Designing a minibinder against an XRE family transcriptional regulator

The target is an XRE family transcriptional regulator from unclassified Microbacteriaceae.

Target sequence: MVVQFRNLTTTWHDPIDQWPYEAVVTTIERGLVADWQPIVKDIRRRPFGRIASYVAHYAKAPDDDAAAAFFSEALRRARADQEDSERDEVIKRIRLAIESSKMSQGDFAKVVGTSASRLSTYLSGAVTPSATMLIRVENFAKKQD

Starting binder, 63 residues: QEESEDESEEDEEELEEILKEMREIAEIILKREKKSGGDGDYPTKDKILEMILQMLEFLKENQ

The target's site is mostly helical. Val33, Ala34, Trp36, Val40, Ala66, Phe70 and Ala74 offer a nonpolar surface, bordered by Gln37, Lys41, Arg44, Glu73, Arg77 and an acidic loop containing Asp64 and Asp65. The binder meets it with two helices.

All structures and binding outcomes here are computational estimates, and none has been measured. Each trial changes binder residues in the reference, the best design so far.

Q: What does Ile18Leu/Asp41Lys/Lys45Glu do to the starting design?

A: It is predicted to destabilize the complex, and is set aside. Leu18, in the first helix, keeps isoleucine's contacts with target Gln37, Val40 and Lys41. The loop change removes a like-charge pairing with target Asp64, and position 45 makes no steady contact. Binder Glu14, Leu19 and Met22 lose some packing, but no single change clearly explains the result.

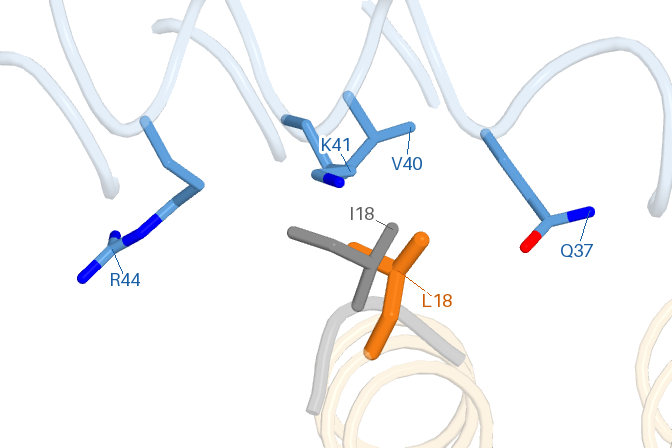
Ile18Leu beside target Gln37, Val40, Lys41 and Arg44, with the old side chain gray, the new one orange and target residues blue. Only one of the repeated predictions is pictured each time, with dashes for its possible hydrogen bonds; a bond that most other predictions lack is treated as absent in the text.

Q: How does Glu17Asp/Glu21Phe/Ile25Thr fare?

A: The modelled interface improves, making this the reference. All three changes lie in the first helix. Phe21 gives up salt bridges to target Arg44 and Arg77 but packs against both, plus Val40, Ala74 and Ala78. Asp17 now pairs with Arg44, while Thr25 keeps most of isoleucine's packing and hydrogen bonds to Arg77. Plausibly, the ring buries nonpolar surface while its neighbours satisfy the arginines.

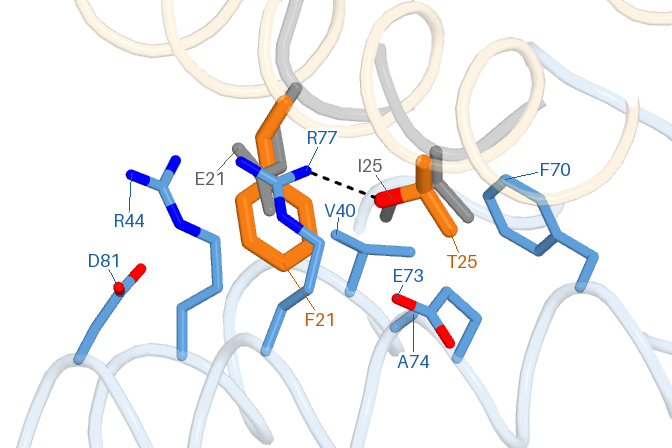
Glu21Phe and Ile25Thr among target Val40, Arg44, Phe70, Glu73, Ala74 and Arg77.

Q: What follows from Ile29Ala/Asp41Lys/Lys45Glu?

A: The changes are predicted to be harmless, and the reference stays. Ile29 in the first helix rests on target Ala69, Phe70 and Glu73, whereas alanine only grazes the first two, so bulk seems dispensable here. Positions 41 and 45 have no steady partner before or after.

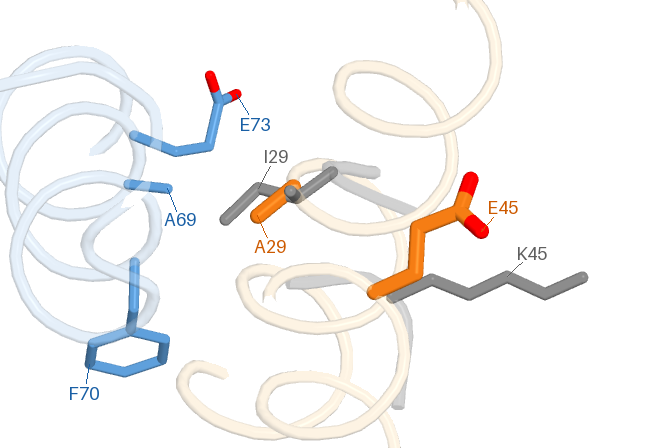
Ile29Ala and Lys45Glu, with target Ala69, Phe70 and Glu73.

Q: What about Ile28Thr/Tyr42Ile/Lys45Glu?

A: It scores about level with the reference, which is retained. Thr28, in the first helix, gives up most of isoleucine's packing on target Glu73 and Arg77, and loop position 42 loses a faint contact with the acidic loop. Glu45 remains unengaged. These peripheral contacts appear to matter little.

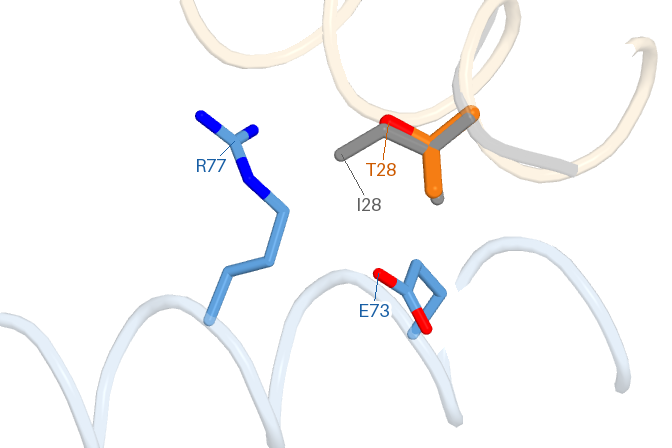
Ile28Thr next to target Glu73 and Arg77.

Q: How does Leu19Tyr/Phe21Asp/Gln54Leu compare?

A: It is predicted to diminish binding and is dropped. Asp21 forms salt bridges with target Arg44 and Arg77 but loses the ring's packing on Val40, Ala74 and Ala78, and binder Asp17 loses its bridge. Tyr19 newly reaches target Ala34 and Gln37, while Leu54 in the second helix stays on Val33. As with the original glutamate, charge at 21 seems a poor substitute for nonpolar coverage.

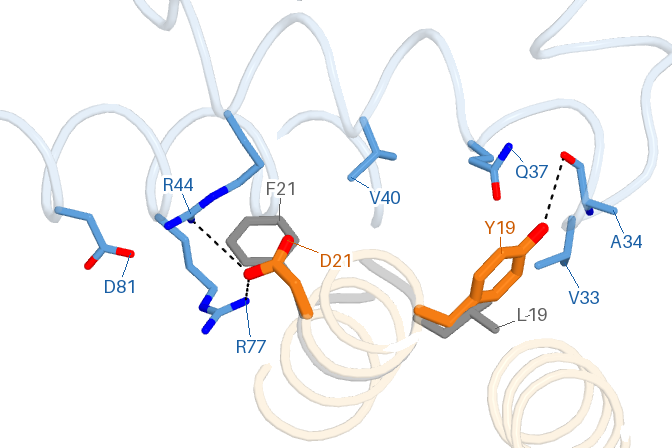
Phe21Asp and Leu19Tyr, with target Ala34, Gln37, Val40, Arg44 and Arg77.

Q: What happens with Leu15Val/Phe21Trp/Glu24Ala?

A: The modelled interface deteriorates sharply, so the reference holds. Trp21 leaves target Val40 and Arg44 and sits toward Phe70 and Glu73, suggesting the larger ring does not fit phenylalanine's place. Ala24 cannot keep the salt bridge to target Arg77, and position 15 still just brushes Gln37. The ring, the lost charge or both could be responsible.

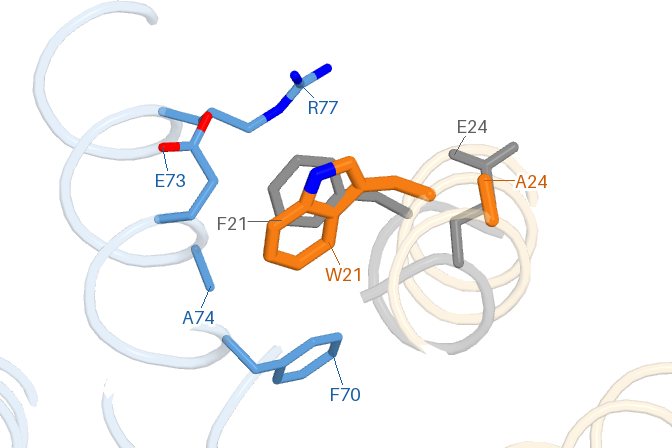
Phe21Trp and Glu24Ala near target Phe70, Glu73, Ala74 and Arg77, with the old binder laid onto the new pose.

Q: What is the effect of Leu15Trp/Ala26Leu/Ile48Phe?

A: It scores below the reference and is discarded. In the first helix, Trp15 turns a glancing contact into packing on target Ala34 and Gln37, and Leu26 stays on Phe70. Phe48 in the second helix remains marginal, and binder Ile29 loses target Ala69. Crowding is possible, but the contacts leave the cause unclear.

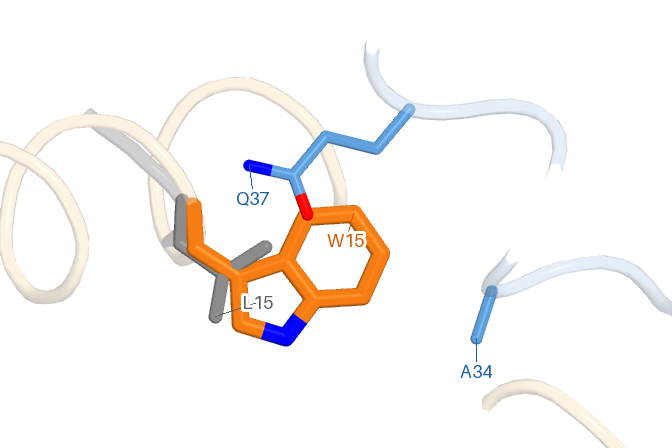
Leu15Trp beside target Ala34 and Gln37.

Q: Where does Ile29Ala/Ile48Asn/Lys60Met lead?

A: It is predicted to boost binding and becomes the reference. Ala29 again trades packing for light contact, Asn48 only skims target Ala66 as isoleucine did, and position 60 in the second helix stays clear of the target. The pose shifts, however: binder Lys45 reaches target Asp64, and binder Leu19 and Met22 regain Gln37, while binder Lys47 and Met51 leave Ala66. Smaller side chains may let the helices reseat, though Ile29Ala brought no gain in its earlier combination.

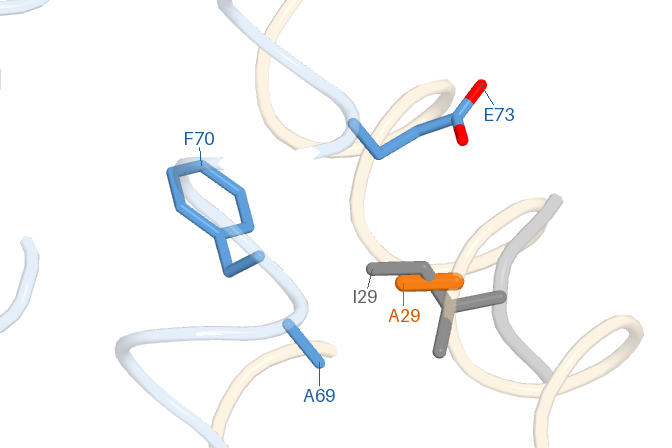
Ile29Ala facing target Ala69, Phe70 and Glu73.

Q: What does Ile18Leu/Gly37Ala/Leu59Met bring?

A: Predicted binding is essentially unchanged, as is the reference. Leu18 still covers target Gln37, Val40 and Lys41, Met59 in the second helix still lies on Ala34, and the loop's Ala37 has no steady partner. Similar nonpolar side chains seem acceptable, so leucine at 18 need not explain the first trial's loss.

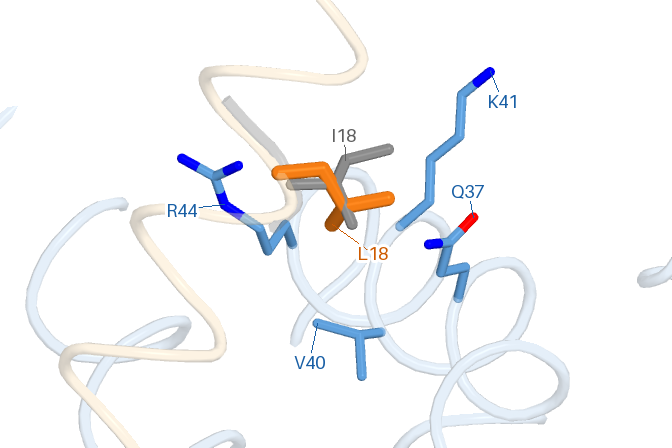
Ile18Leu against target Gln37, Val40, Lys41 and Arg44.

Q: How does Asp17Glu/Glu33Arg/Leu49Ile turn out?

A: The combination is predicted to be harmful and is not kept. Glu17 carries the same charge as aspartate yet loses the salt bridge to target Arg44, suggesting that side-chain length matters. Arg33, in the first helix, removes a like-charge pairing with target Asp64 but makes only faint contacts. Ile49 in the second helix stays on target Ala66.

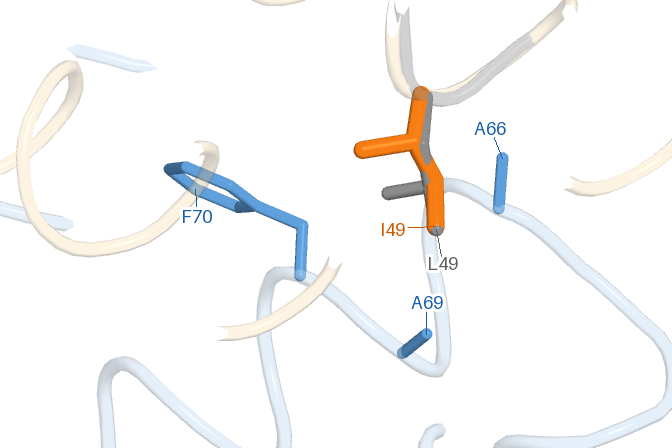
Leu49Ile near target Ala66, Ala69 and Phe70.

Q: What comes of Leu15Ile/Leu49Arg/Met55Tyr?

A: The modelled interface deteriorates, leaving the reference in place. Position 15 stays marginal, and Arg49 abandons target Ala66, a nonpolar partner ill suited to a charge. Tyr55 in the second helix extends from target Val33 to Trp36, Ala66 and the Ala67 backbone. Binder Ile28, Lys45 and Leu59 lose packing, so the ring may gain contacts at others' expense.

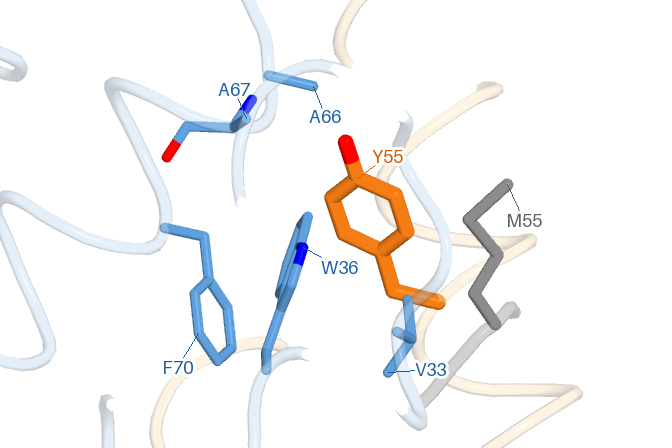
Met55Tyr with target Val33, Trp36, Ala66 and Ala67, the old binder laid onto the new pose.

Q: What results from Ile28Thr/Asp41Lys/Tyr42Ile?

A: It is predicted to be neutral, and nothing carries forward. Thr28 keeps target Glu73 but loses Arg77. In the binder's loop, previously unengaged positions reach the target: Lys41 grazes Asp64, and Ile42 lies against Asp64 and Asp65. These edge positions again look tolerant.

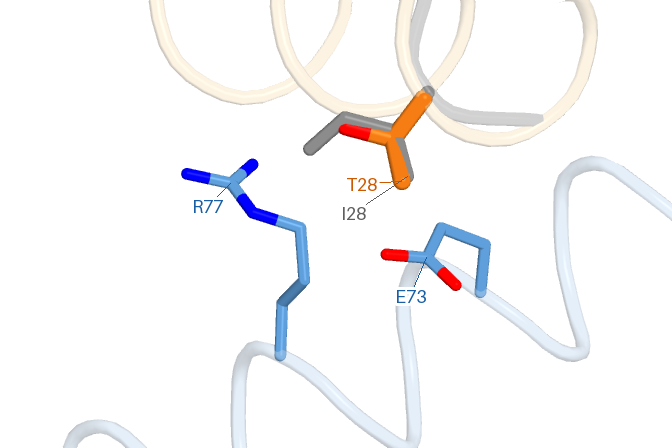
Ile28Thr alongside target Glu73 and Arg77.

Q: How does Ala29Pro/Leu49Met/Ile52Val perform?

A: It scores far below the reference and is dropped. Pro29 loses alanine's light contacts and, lacking a backbone NH, may distort the first helix. In the second, Met49 moves from target Ala66 to Ala69 and Phe70, while the shorter Val52 keeps Trp36 but trades Val33 and Ala66 for Phe70. Binder Lys45 also loses its salt bridge to target Asp64. The proline is a plausible but unproven cause.

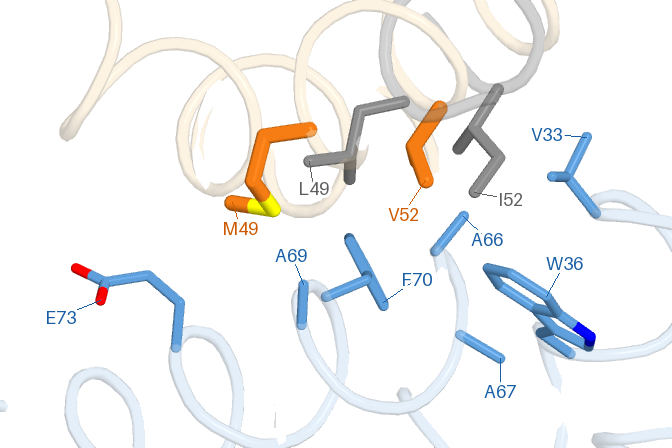
Ile52Val and Leu49Met among target Val33, Trp36, Ala66, Ala69 and Phe70.

Q: What does Thr25Asp/Met55Tyr/Leu59Glu do?

A: It is predicted to destabilize the complex, so the reference stands. Asp25 converts the hydrogen bond with target Arg77 into a salt bridge, but puts a charge against Phe70 and near Glu73, which may be costly. Glu59 leaves target Ala34, which Tyr55 now reaches. Binder Asp17 also loses target Arg44, and binder Phe21 loses Val40.

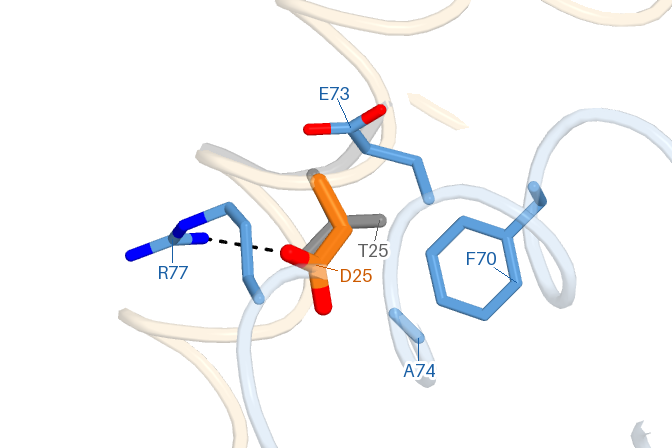
Thr25Asp amid target Phe70, Glu73, Ala74 and Arg77.

Q: What is the outcome of Asp6Gly/Glu24Ala/Lys45Ala?

A: It is predicted to be very harmful and is not adopted. No reliable pose emerges, so only the old contacts offer clues. The alanines remove salt bridges from Glu24 to target Arg77 and from Lys45 to target Asp64, the latter absent when Lys45Glu was tolerated. Asp6 has no steady partner, though glycine may loosen the first helix.

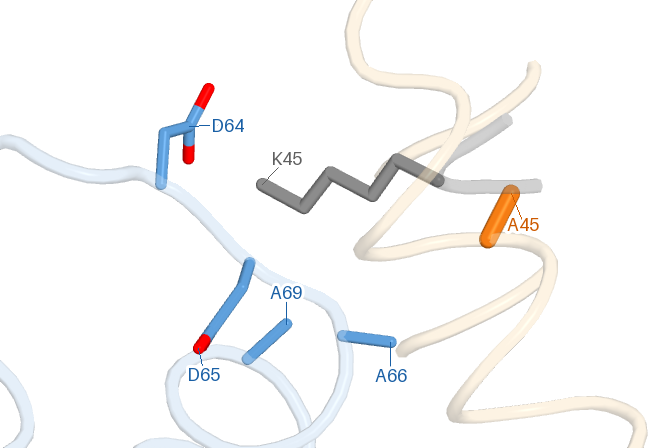
Lys45Ala near target Asp64, Asp65 and Ala66, with the variant laid onto the earlier design's pose.

Q: How does Ile18Gln/Ala26Glu/Glu33Asp fare?

A: The modelled interface deteriorates greatly, and the binder cannot be placed with confidence. Polar Gln18 replaces a side chain packed on target Gln37, Val40 and Lys41, and Glu26 brings charge where alanine met Phe70. Both probably spoil nonpolar packing. Asp33 retains the negative charge that lay near target Asp64. The reference is kept.

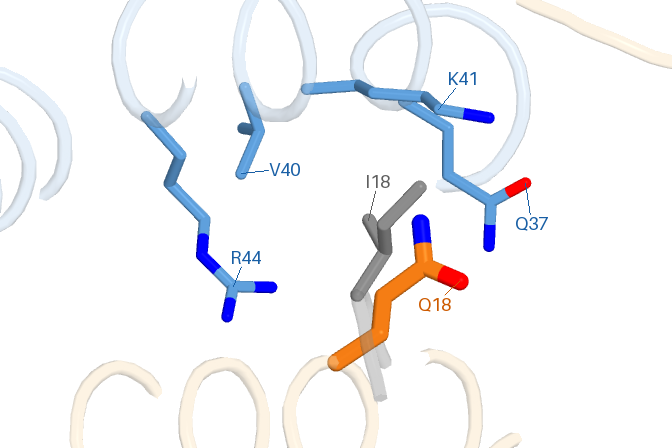
Ile18Gln with target Gln37, Val40, Lys41 and Arg44.

The best design overall carries Glu17Asp/Glu21Phe/Ile25Thr and Ile29Ala/Ile48Asn/Lys60Met. It scores far above the start, with a confidently predicted interface.

Final sequence: QEESEDESEEDEEELEDILKFMRETAEIALKREKKSGGDGDYPTKDKNLEMILQMLEFLMENQ

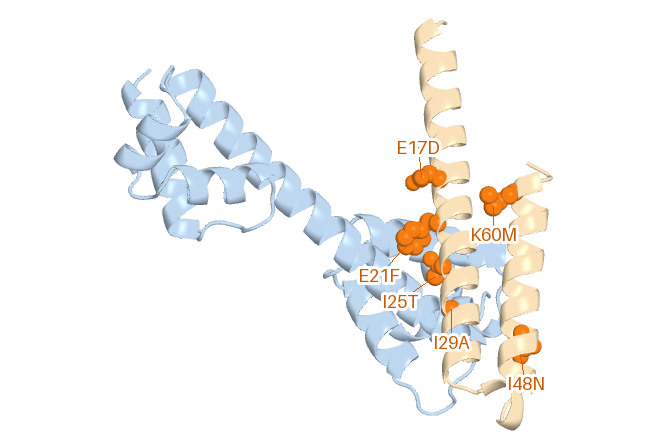
The final complex, with the target pale blue, the binder pale orange and side chains that differ from the start as orange spheres.

The predictions favor a nonpolar centre with charged partners at its edges, although no change was tested alone. On the first helix, that means isoleucine or leucine at 18, phenylalanine at 21 and methionine at 22 over target Val40 and its neighbours, with neutral Thr25 and small Ala26 against Phe70. Alanine suffices at 29. On the second, Leu49, Ile52, Met55, Leu56 and Leu59 cover target Val33, Ala34, Trp36 and Ala66. Around these, binder Glu14, Asp17, Glu24, Arg32 and Lys45 pair with target Lys41, Arg44, Arg77, Glu73 and Asp64, respectively.

The predictions weigh against combinations that put charge at binder positions 21, 25, 26, 49 or 59, glutamine at 18, tryptophan at 15 or 21, tyrosine at 55 or proline at 29, or that remove the salt bridges at 17 and 24.